# Reading a Transposase Binder, Swap by Swap

The target is a bacterial transposase, possibly only one domain of it. Transposases are enzymes that move segments of DNA from one place to another.

Target sequence: MIRVDQIWLAVEPMDMRAGSDTALARVVKDFGAVRPHHAYIFANRRANRMKILVHDGLGVWLAARRLNQGRFVWPRAGQLHVELTDEQLQGLVIGLPWHRMGDSGIIDVI

The binder is a minibinder of 87 residues, a single small chain with two long helices and a pair of strands.

Starting design: SLKEKLKKLFRKHGKKALDYQEKIAKKNGFEFDKDKDLDFEVEYINKKGEYVPIPYPSKKKAGKEDAVANAGIAALLYVIKTFSEQQ

Computed backbone of the complex, before any changes:
Amino acid sequence: MIRVDQIWLAVEPMDMRAGSDTALARVVKDFGAVRPHHAYIFANRRANRMKILVHDGLGVWLAARRLNQGRFVWPRAGQLHVELTDEQLQGLVIGLPWHRMGDSGIIDVI
Amino acid sequence: SLKEKLKKLFRKHGKKALDYQEKIAKKNGFEFDKDKDLDFEVEYINKKGEYVPIPYPSKKKAGKEDAVANAGIAALLYVIKTFSEQQ
Repeated sequence: MIRVDQIWLAVEPMDMRAGSDTALARVVKDFGAVRPHHAYIFANRRANRMKILVHDGLGVWLAARRLNQGRFVWPRAGQLHVELTDEQLQGLVIGLPWHRMGDSGIIDVI
Repeated sequence: SLKEKLKKLFRKHGKKALDYQEKIAKKNGFEFDKDKDLDFEVEYINKKGEYVPIPYPSKKKAGKEDAVANAGIAALLYVIKTFSEQQ
């Protein structure tokens, strides 16, 4: 049985023109490995485009999403990555201030 | 076919994801626009390193299937779970 156990958001921007190999390399750089059942999320500098990479235990899913208006709420610099809950992910992908959802966090946003 | 199975799963779980997104937006005092124009693309790299195209149900706005497309990444996590359980 395969599921996503942890959801990680990378704080530093990634160039969304970069291909899948660059996203994989970035996960290794930022998190040490592409771990099974983990999800890894990146955004561009403008925070209007994001990519998610999910290892399902067998292979790797890569998805890209763009907001036509507004921007994704993204953590401030000062840490390499932030763990998200499922509720926070749902808010993030529709451009809500997800840092206010779920348990009280210590997450600072831009 | 695999493509048709995935398309059905995206429709099913996309609706659930949109309903949940509306619920959490209302719970937290935010507006939710399920018709927001969003682009979404997905691909899969199997364990052999091969790219497998994944059909997403719709790029169009409006209507039931188009609303599912707006759920995008959120729907993907539910689809992955269901798809993995069927393997």

Every structure and every binding outcome described here is the output of a structure prediction model, not a laboratory measurement.

## The site and the starting design

The target offers a mixed surface. Its strands supply a hydrophobic patch (M50, I52, V54, W61, L62, A63) and, further along, two positive residues, R65 and R66. The loop after them holds N68. A helix contributes E87, L89, Q90, V93 and I94, and the N-terminal segment, M1 to V4, lies at the edge.

The starting binder meets this surface in three ways. Its first strand, roughly L38 to I45, runs beside the target strand from V60 to R66 and pairs with it, backbone to backbone. Its second helix sets I73, L76, I80 and F83 against the hydrophobic patch. Its first helix and the loop after it reach the target's helix, where K27 forms a salt bridge with E87.

Each variant below is compared with the running best, which at first is the starting design. A swap is carried forward only when its variant ranks better.

## F40L

F40 sits in the middle of the binder's first strand, and this swap replaces its aromatic ring with leucine. The variant is predicted to bind about as well as the running best, which stays unchanged. In the starting design, F40 rests against the target's A63. L40 makes only light contact with A63 and A64. Leucine is smaller but still hydrophobic, which may be enough beside small alanines.

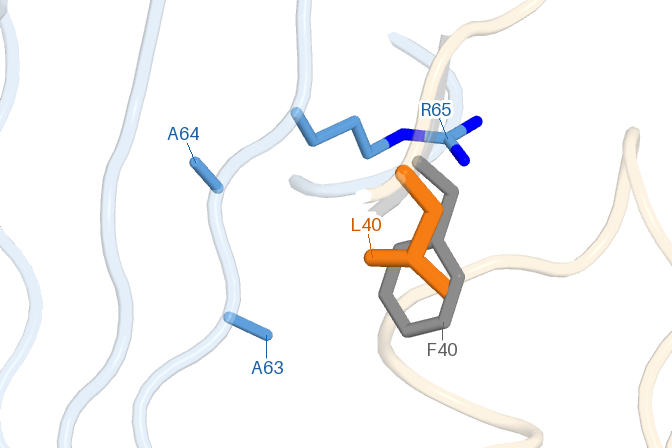
F40L in close-up, with the old side chain in gray, the new one in orange and the target's A63, A64 and R65 in blue. The close-ups each come from a single predicted structure, whose polar contacts are dashed; the discussion ignores those that don't recur across predictions.

## E43D

E43 is also on the first strand, and aspartate keeps its negative charge on a shorter side chain. The swap leaves the predicted ranking essentially level, so the running best stands. E43 hydrogen-bonds to the target's S20 and touches L62, while its backbone pairs with L62. D43 keeps only the backbone pairing. The shorter side chain probably explains the lost contacts, and the prediction suggests that they add little here.

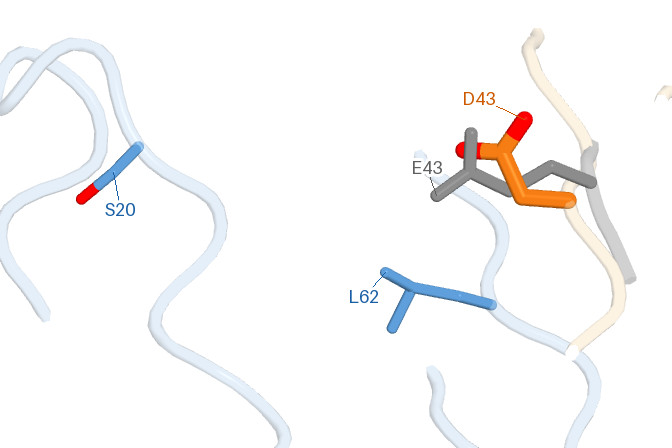
E43D in close-up, with the target's S20 and L62.

## A71G and I80L

This variant carries two swaps in the second helix: A71 becomes glycine and I80 becomes leucine. Together they rank worse, and neither is kept. Before the change, A71 lies lightly against the target's R65, while I80 is buried against V54 and W61. Afterward, the model does not place either new residue reliably enough for its contacts to be read. Glycine tends to loosen helices, which may contribute, but the pair cannot be separated.

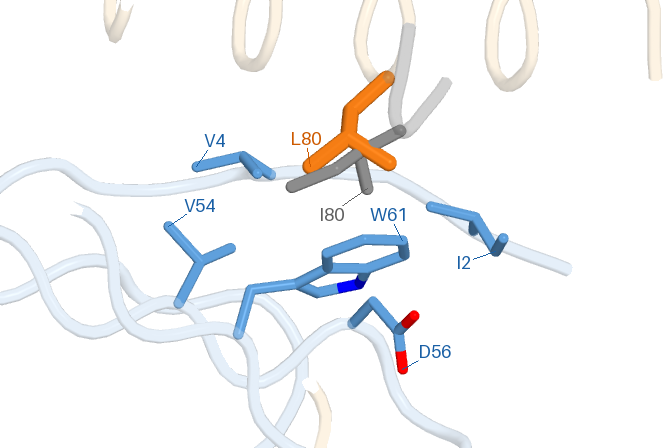
The I80L swap in close-up, with the target's I2, V4, V54, D56 and W61.

## A69S

A69 is near the start of the second helix, and serine adds a small hydroxyl group. The variant is expected to be neither a stronger nor a weaker binder, so the running best holds. A69 makes slight contact with the target's R65, and S69 forms a hydrogen bond to R65 through its backbone. That bond does not come from the new hydroxyl. A few loop contacts made by F30 and K36 disappear as well, with no visible effect on the ranking.

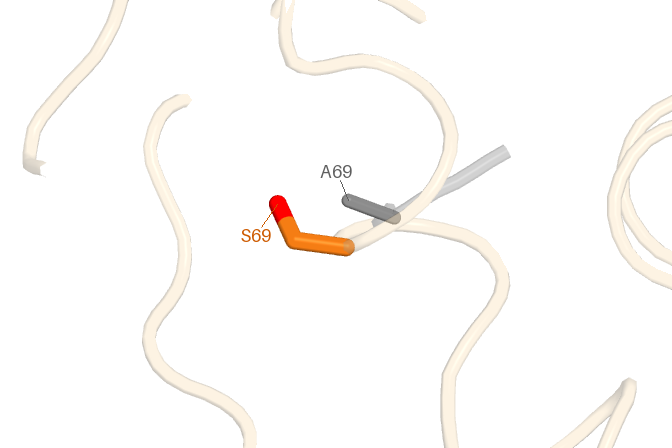
A69S in close-up, where no target residue lies close enough to be drawn.

## Q21L and S84R

Here Q21, on the first helix, becomes leucine, and S84, near the end of the second helix, becomes arginine. The pair is predicted to weaken binding by a large margin, and the running best is unchanged. Q21 starts with a hydrogen bond to the target's Q90 and also touches I94; S84 sits against I2. Neither replacement has a dependable position in the model. Leucine cannot replace the side-chain hydrogen bond to Q90, which may be part of the cost, but the arginine could matter as much or more.

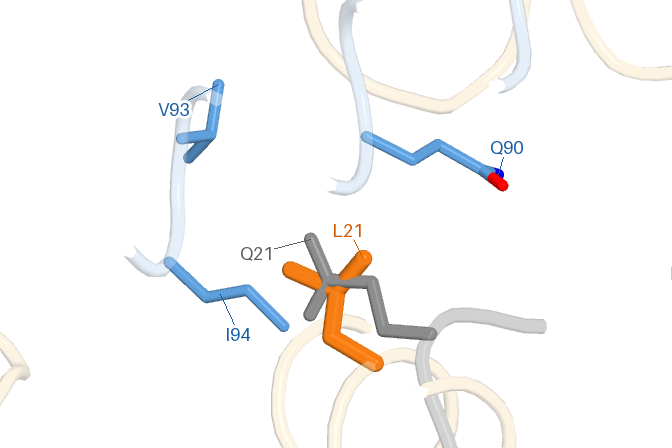
The Q21L swap in close-up, with the target's Q90, V93 and I94.

## Y78G

Y78 lies on the second helix, and glycine removes its whole side chain. The variant ranks level with the running best, which is kept. Y78 only grazes the target's D86 and Q90, and G78 makes no lasting contact. Since the tyrosine was contributing so little, its removal plausibly costs little.

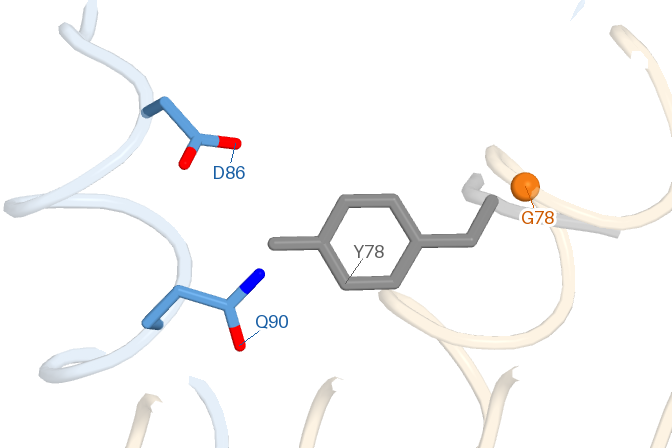
Y78G in close-up, with the target's D86 and Q90.

## S84L

This swap puts leucine alone at position 84, near the end of the second helix. Predicted binding is about the same, and the running best does not move. S84 touches the target's I2; L84 leans on D56 instead. A hydrophobic side chain gains little from an acidic neighbor, which may be why the new contact brings no benefit. Elsewhere, L6 gains contact with W61, while I54 loses its own.

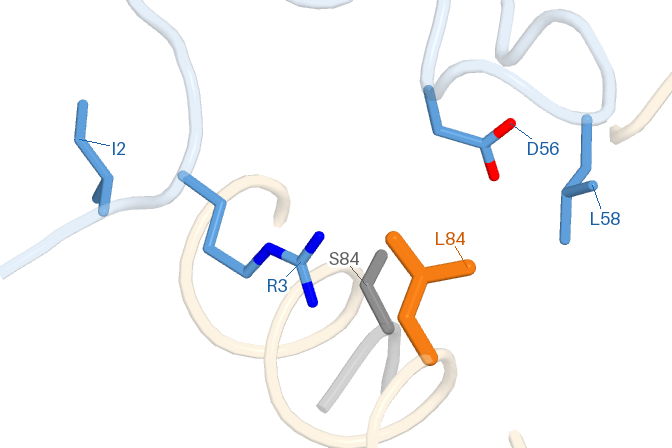
S84L in close-up, with the target's I2, R3, D56 and L58.

## N70M and A74V

Two second-helix residues change together: N70 becomes methionine and A74 becomes valine. The variant is predicted to bind about equally well, so neither swap is carried forward. N70 uses its backbone to hydrogen-bond to the target's R65, and M70 keeps that bond while adding contact with R65 and I94. A74 only skims Q90 and V93, whereas V74 rests more firmly on Q90. These additions come with losses at I24, F30 and K36, and the contacts do not show whether one swap offsets the other.

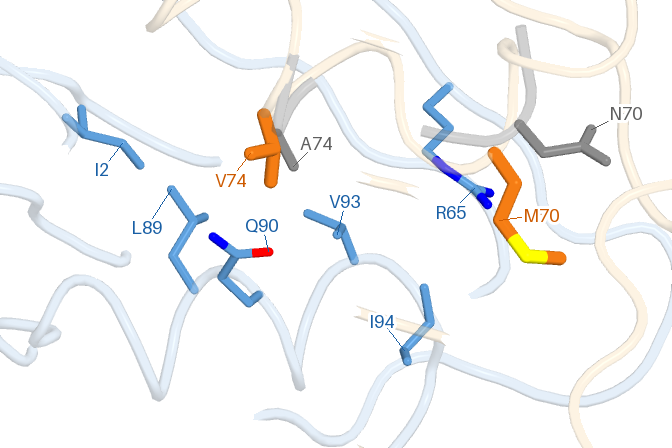
A74V and N70M in close-up, with the target's I2, R65, L89, Q90, V93 and I94.

## A74T

Position 74 changes again, this time alone and to threonine. The variant is predicted to bind better, and it becomes the new running best. A74 has only slight contact with the target's Q90 and V93. T74 both touches Q90 and hydrogen-bonds to it. Threonine is close to valine in size but carries a hydroxyl, so the added polarity is a likely reason for the gain. Q21 gives up its own contacts with Q90, while Y20 picks up a hydrogen bond to D86.

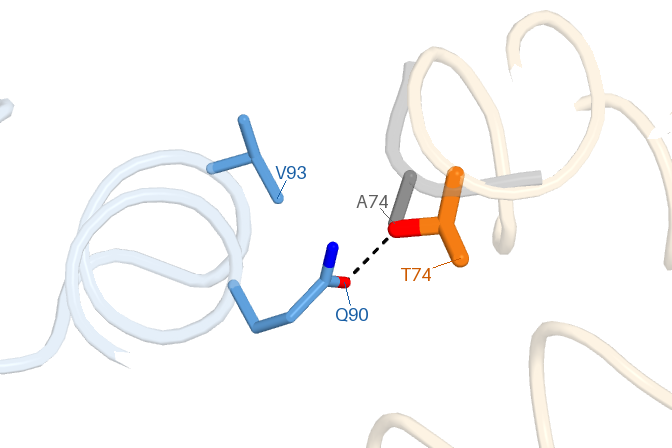
A74T in close-up, with the target's Q90 and V93.

## L76W

L76 faces the hydrophobic patch from the second helix, and tryptophan is a much larger residue. With this swap the variant ranks worse, so the running best keeps L76. The leucine rests on the target's W61; W76 has no steady contact with the target at all. The bulkier ring probably does not fit the space that leucine fills. V42 gains a contact with W61, but that does not rescue the ranking.

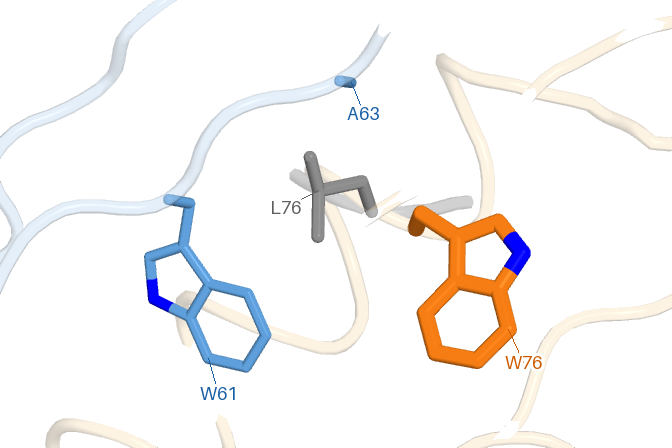
L76W in close-up, with the target's W61 and A63.

## I45T and Y78D

This variant joins a first-strand swap, I45 to threonine, with a second-helix swap, Y78 to aspartate. The pair is predicted to strengthen binding, and both swaps enter the running best. I45 pairs with the target's V60 through its backbone and touches L62 with its side chain; T45 keeps the pairing and drops the side-chain contact. Y78 has no lasting contact, while D78 forms a salt bridge with R3. That match of opposite charges is an appealing explanation, but the swaps were made together, so the credit stays shared.

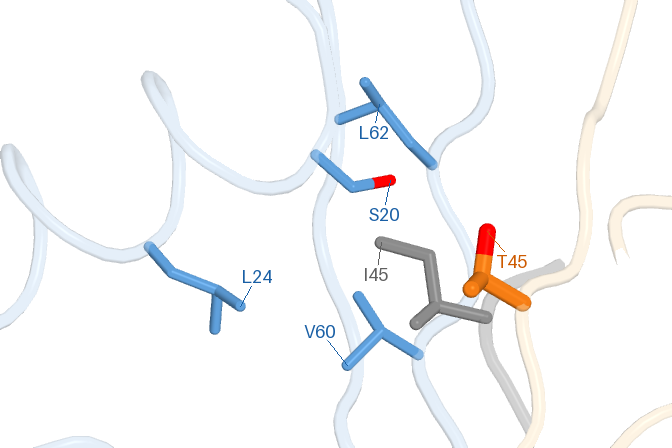
The I45T swap in close-up, with the target's S20, L24, V60 and L62.

## L38S

L38 opens the first strand, and serine makes it smaller and polar. The variant is predicted to bind far better and becomes the running best. In the previous running best, L38 has no steady contact with the target. S38 hydrogen-bonds to R65 and rests on L67. Nearby, D37 gains a backbone pairing with N68, K36 regains contact with L67, and E41 touches A64. A small polar residue probably suits the charged R65 better than leucine does.

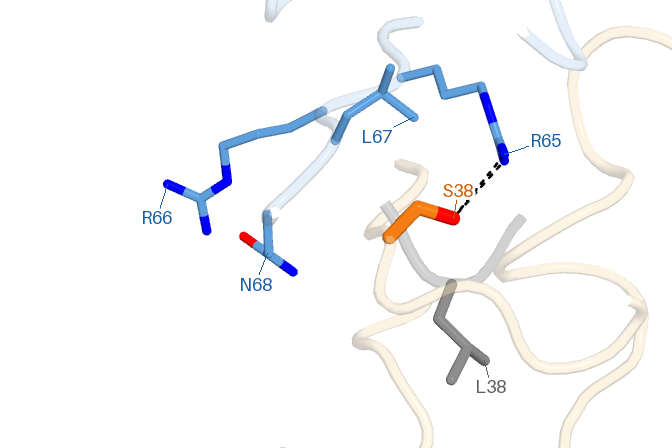
L38S in close-up, with the old binder laid onto the new pose and the target's R65, R66, L67 and N68.

## D37T

D37 is the loop residue just before the first strand, and threonine removes its negative charge. This swap is predicted to weaken binding, so D37 stays. The aspartate engages the target's N68 in several ways: backbone pairing, further hydrogen bonds and side-chain packing. T37 keeps hydrogen bonds to N68 but loses both the backbone-to-backbone pairing and the packing. The thinner hold on N68 is the likeliest reason for the drop.

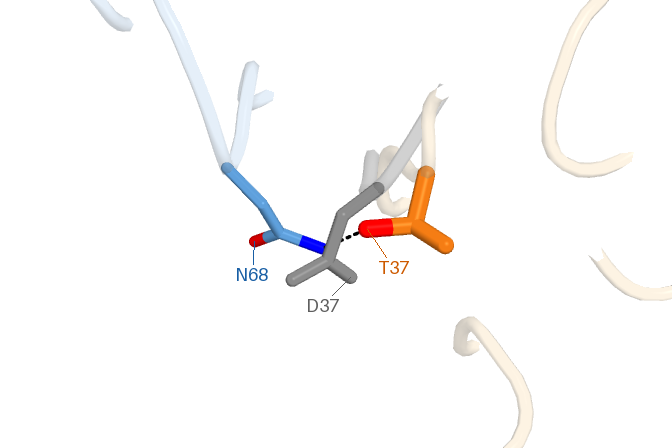
D37T in close-up, with the target's N68.

## K36R and L77N

K36, in the loop before the first strand, becomes arginine, while L77, on the second helix, becomes asparagine. Together they are predicted to destabilize the complex severely, and the running best is retained. K36 rests on the target's L67; R36 shifts to I94 and brings its positive charge close to R65. L77 touches R3 and V4, and N77 keeps both contacts while adding a hydrogen bond to the backbone of V4. Repulsion between R36 and R65 may contribute, but the cost cannot be assigned to either swap.

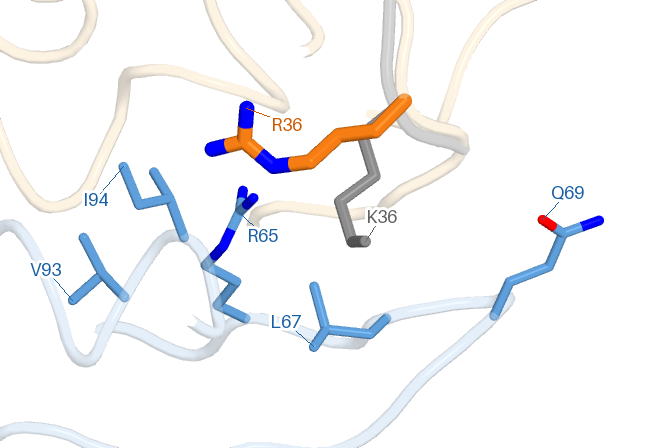
The K36R swap in close-up, with the target's R65, L67, Q69, V93 and I94.

## S38T and L76E

S38, at the head of the first strand, becomes threonine, and L76, on the second helix, becomes glutamate. The result ranks far worse, and neither swap is kept. S38 hydrogen-bonds to the target's R65 and touches L67; T38 still touches both residues but loses the hydrogen bond. L76 sits against W61, whereas E76 moves to A63. A charged side chain is a poor match for a hydrophobic patch, which may explain part of the loss, though the change at position 38 could also matter.

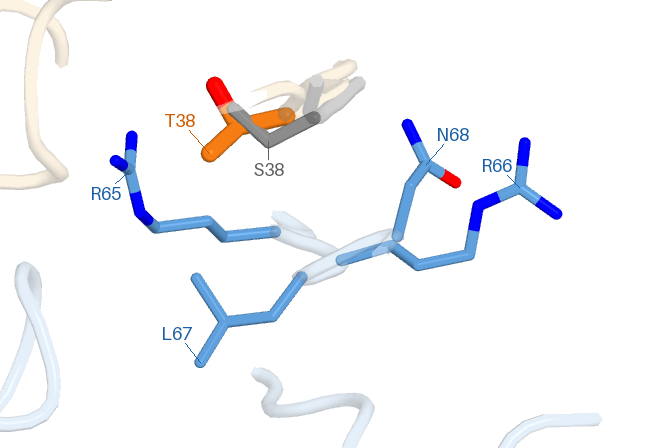
The S38T swap in close-up, with the target's R65, R66, L67 and N68.

## E43Y and L77I

The last variant changes E43, on the first strand, to tyrosine and L77, on the second helix, to isoleucine. It is expected to be a far weaker binder, so the running best stands. Y43 keeps the backbone pairing with the target's L62 that E43 makes. L77 touches R3 and V4, while I77 reaches only V4. Contacts made by E41 and K47 also vanish. These modest differences do not clearly explain so large a drop, and the two swaps cannot be told apart.

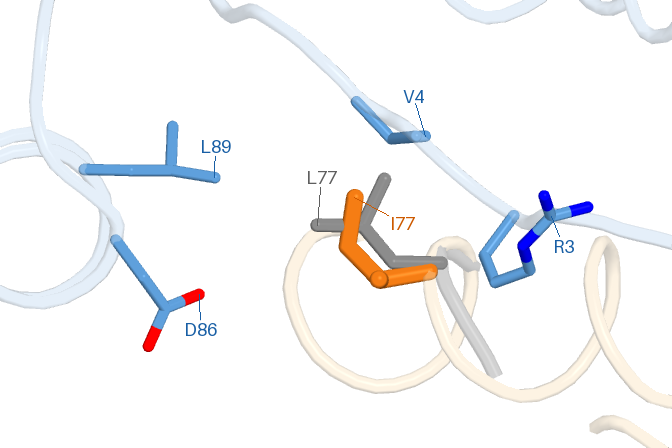
The L77I swap in close-up, with the target's R3, V4, D86 and L89.

## The overall best design

The best design is the variant that L38S produced. It carries four changes from the start: L38S, I45T, A74T and Y78D. It is predicted to bind far better than the starting design, and its modelled interface is confident.

Final design: SLKEKLKKLFRKHGKKALDYQEKIAKKNGFEFDKDKDSDFEVEYTNKKGEYVPIPYPSKKKAGKEDAVANAGITALLDVIKTFSEQQ

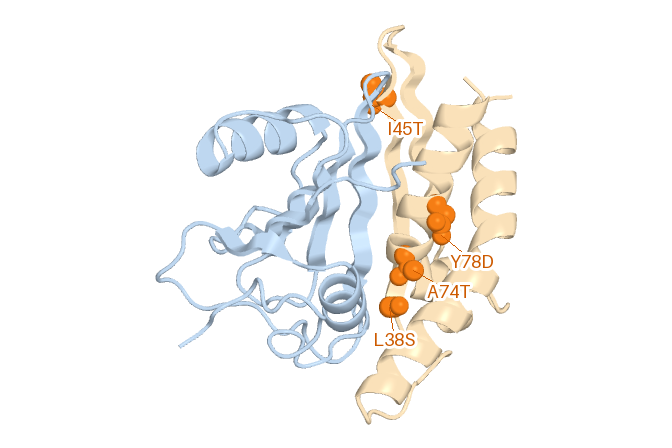
The whole final complex, with the target in pale blue, the binder in pale orange and the side chains that differ from the start shown as orange spheres.

## What this target wants from a binder

The predictions favor a first strand that stays paired with the target from V60 to N68. Along it, side chains matter unevenly. Position 38 favors a small polar residue beside R65: serine does far better than leucine, while threonine was tried only alongside another swap. D37 is worth keeping for its hold on N68. Positions 40 and 43 tolerate a conservative change, F40L or E43D, with little predicted effect.

The second helix needs hydrophobic residues against the patch around W61. At position 76, leucine is favored over bulky tryptophan, and glutamate appears only in a variant that ranks far worse. I80 and L77 also look worth keeping, although their replacements were always tested in pairs. At position 74, threonine is favored for its hydrogen bond to Q90; valine, tested with N70M, brings no gain.

Charge should be matched to the neighborhood. An aspartate at position 78 pairs with R3 in a better-ranking variant, though I45T came with it. The salt bridges from K27 to E87 and from D39 to R66 persist in the final model, but neither was tested by a swap. The predictions advise caution about extra positive bulk near R65, and about changing Q21 and S84 together.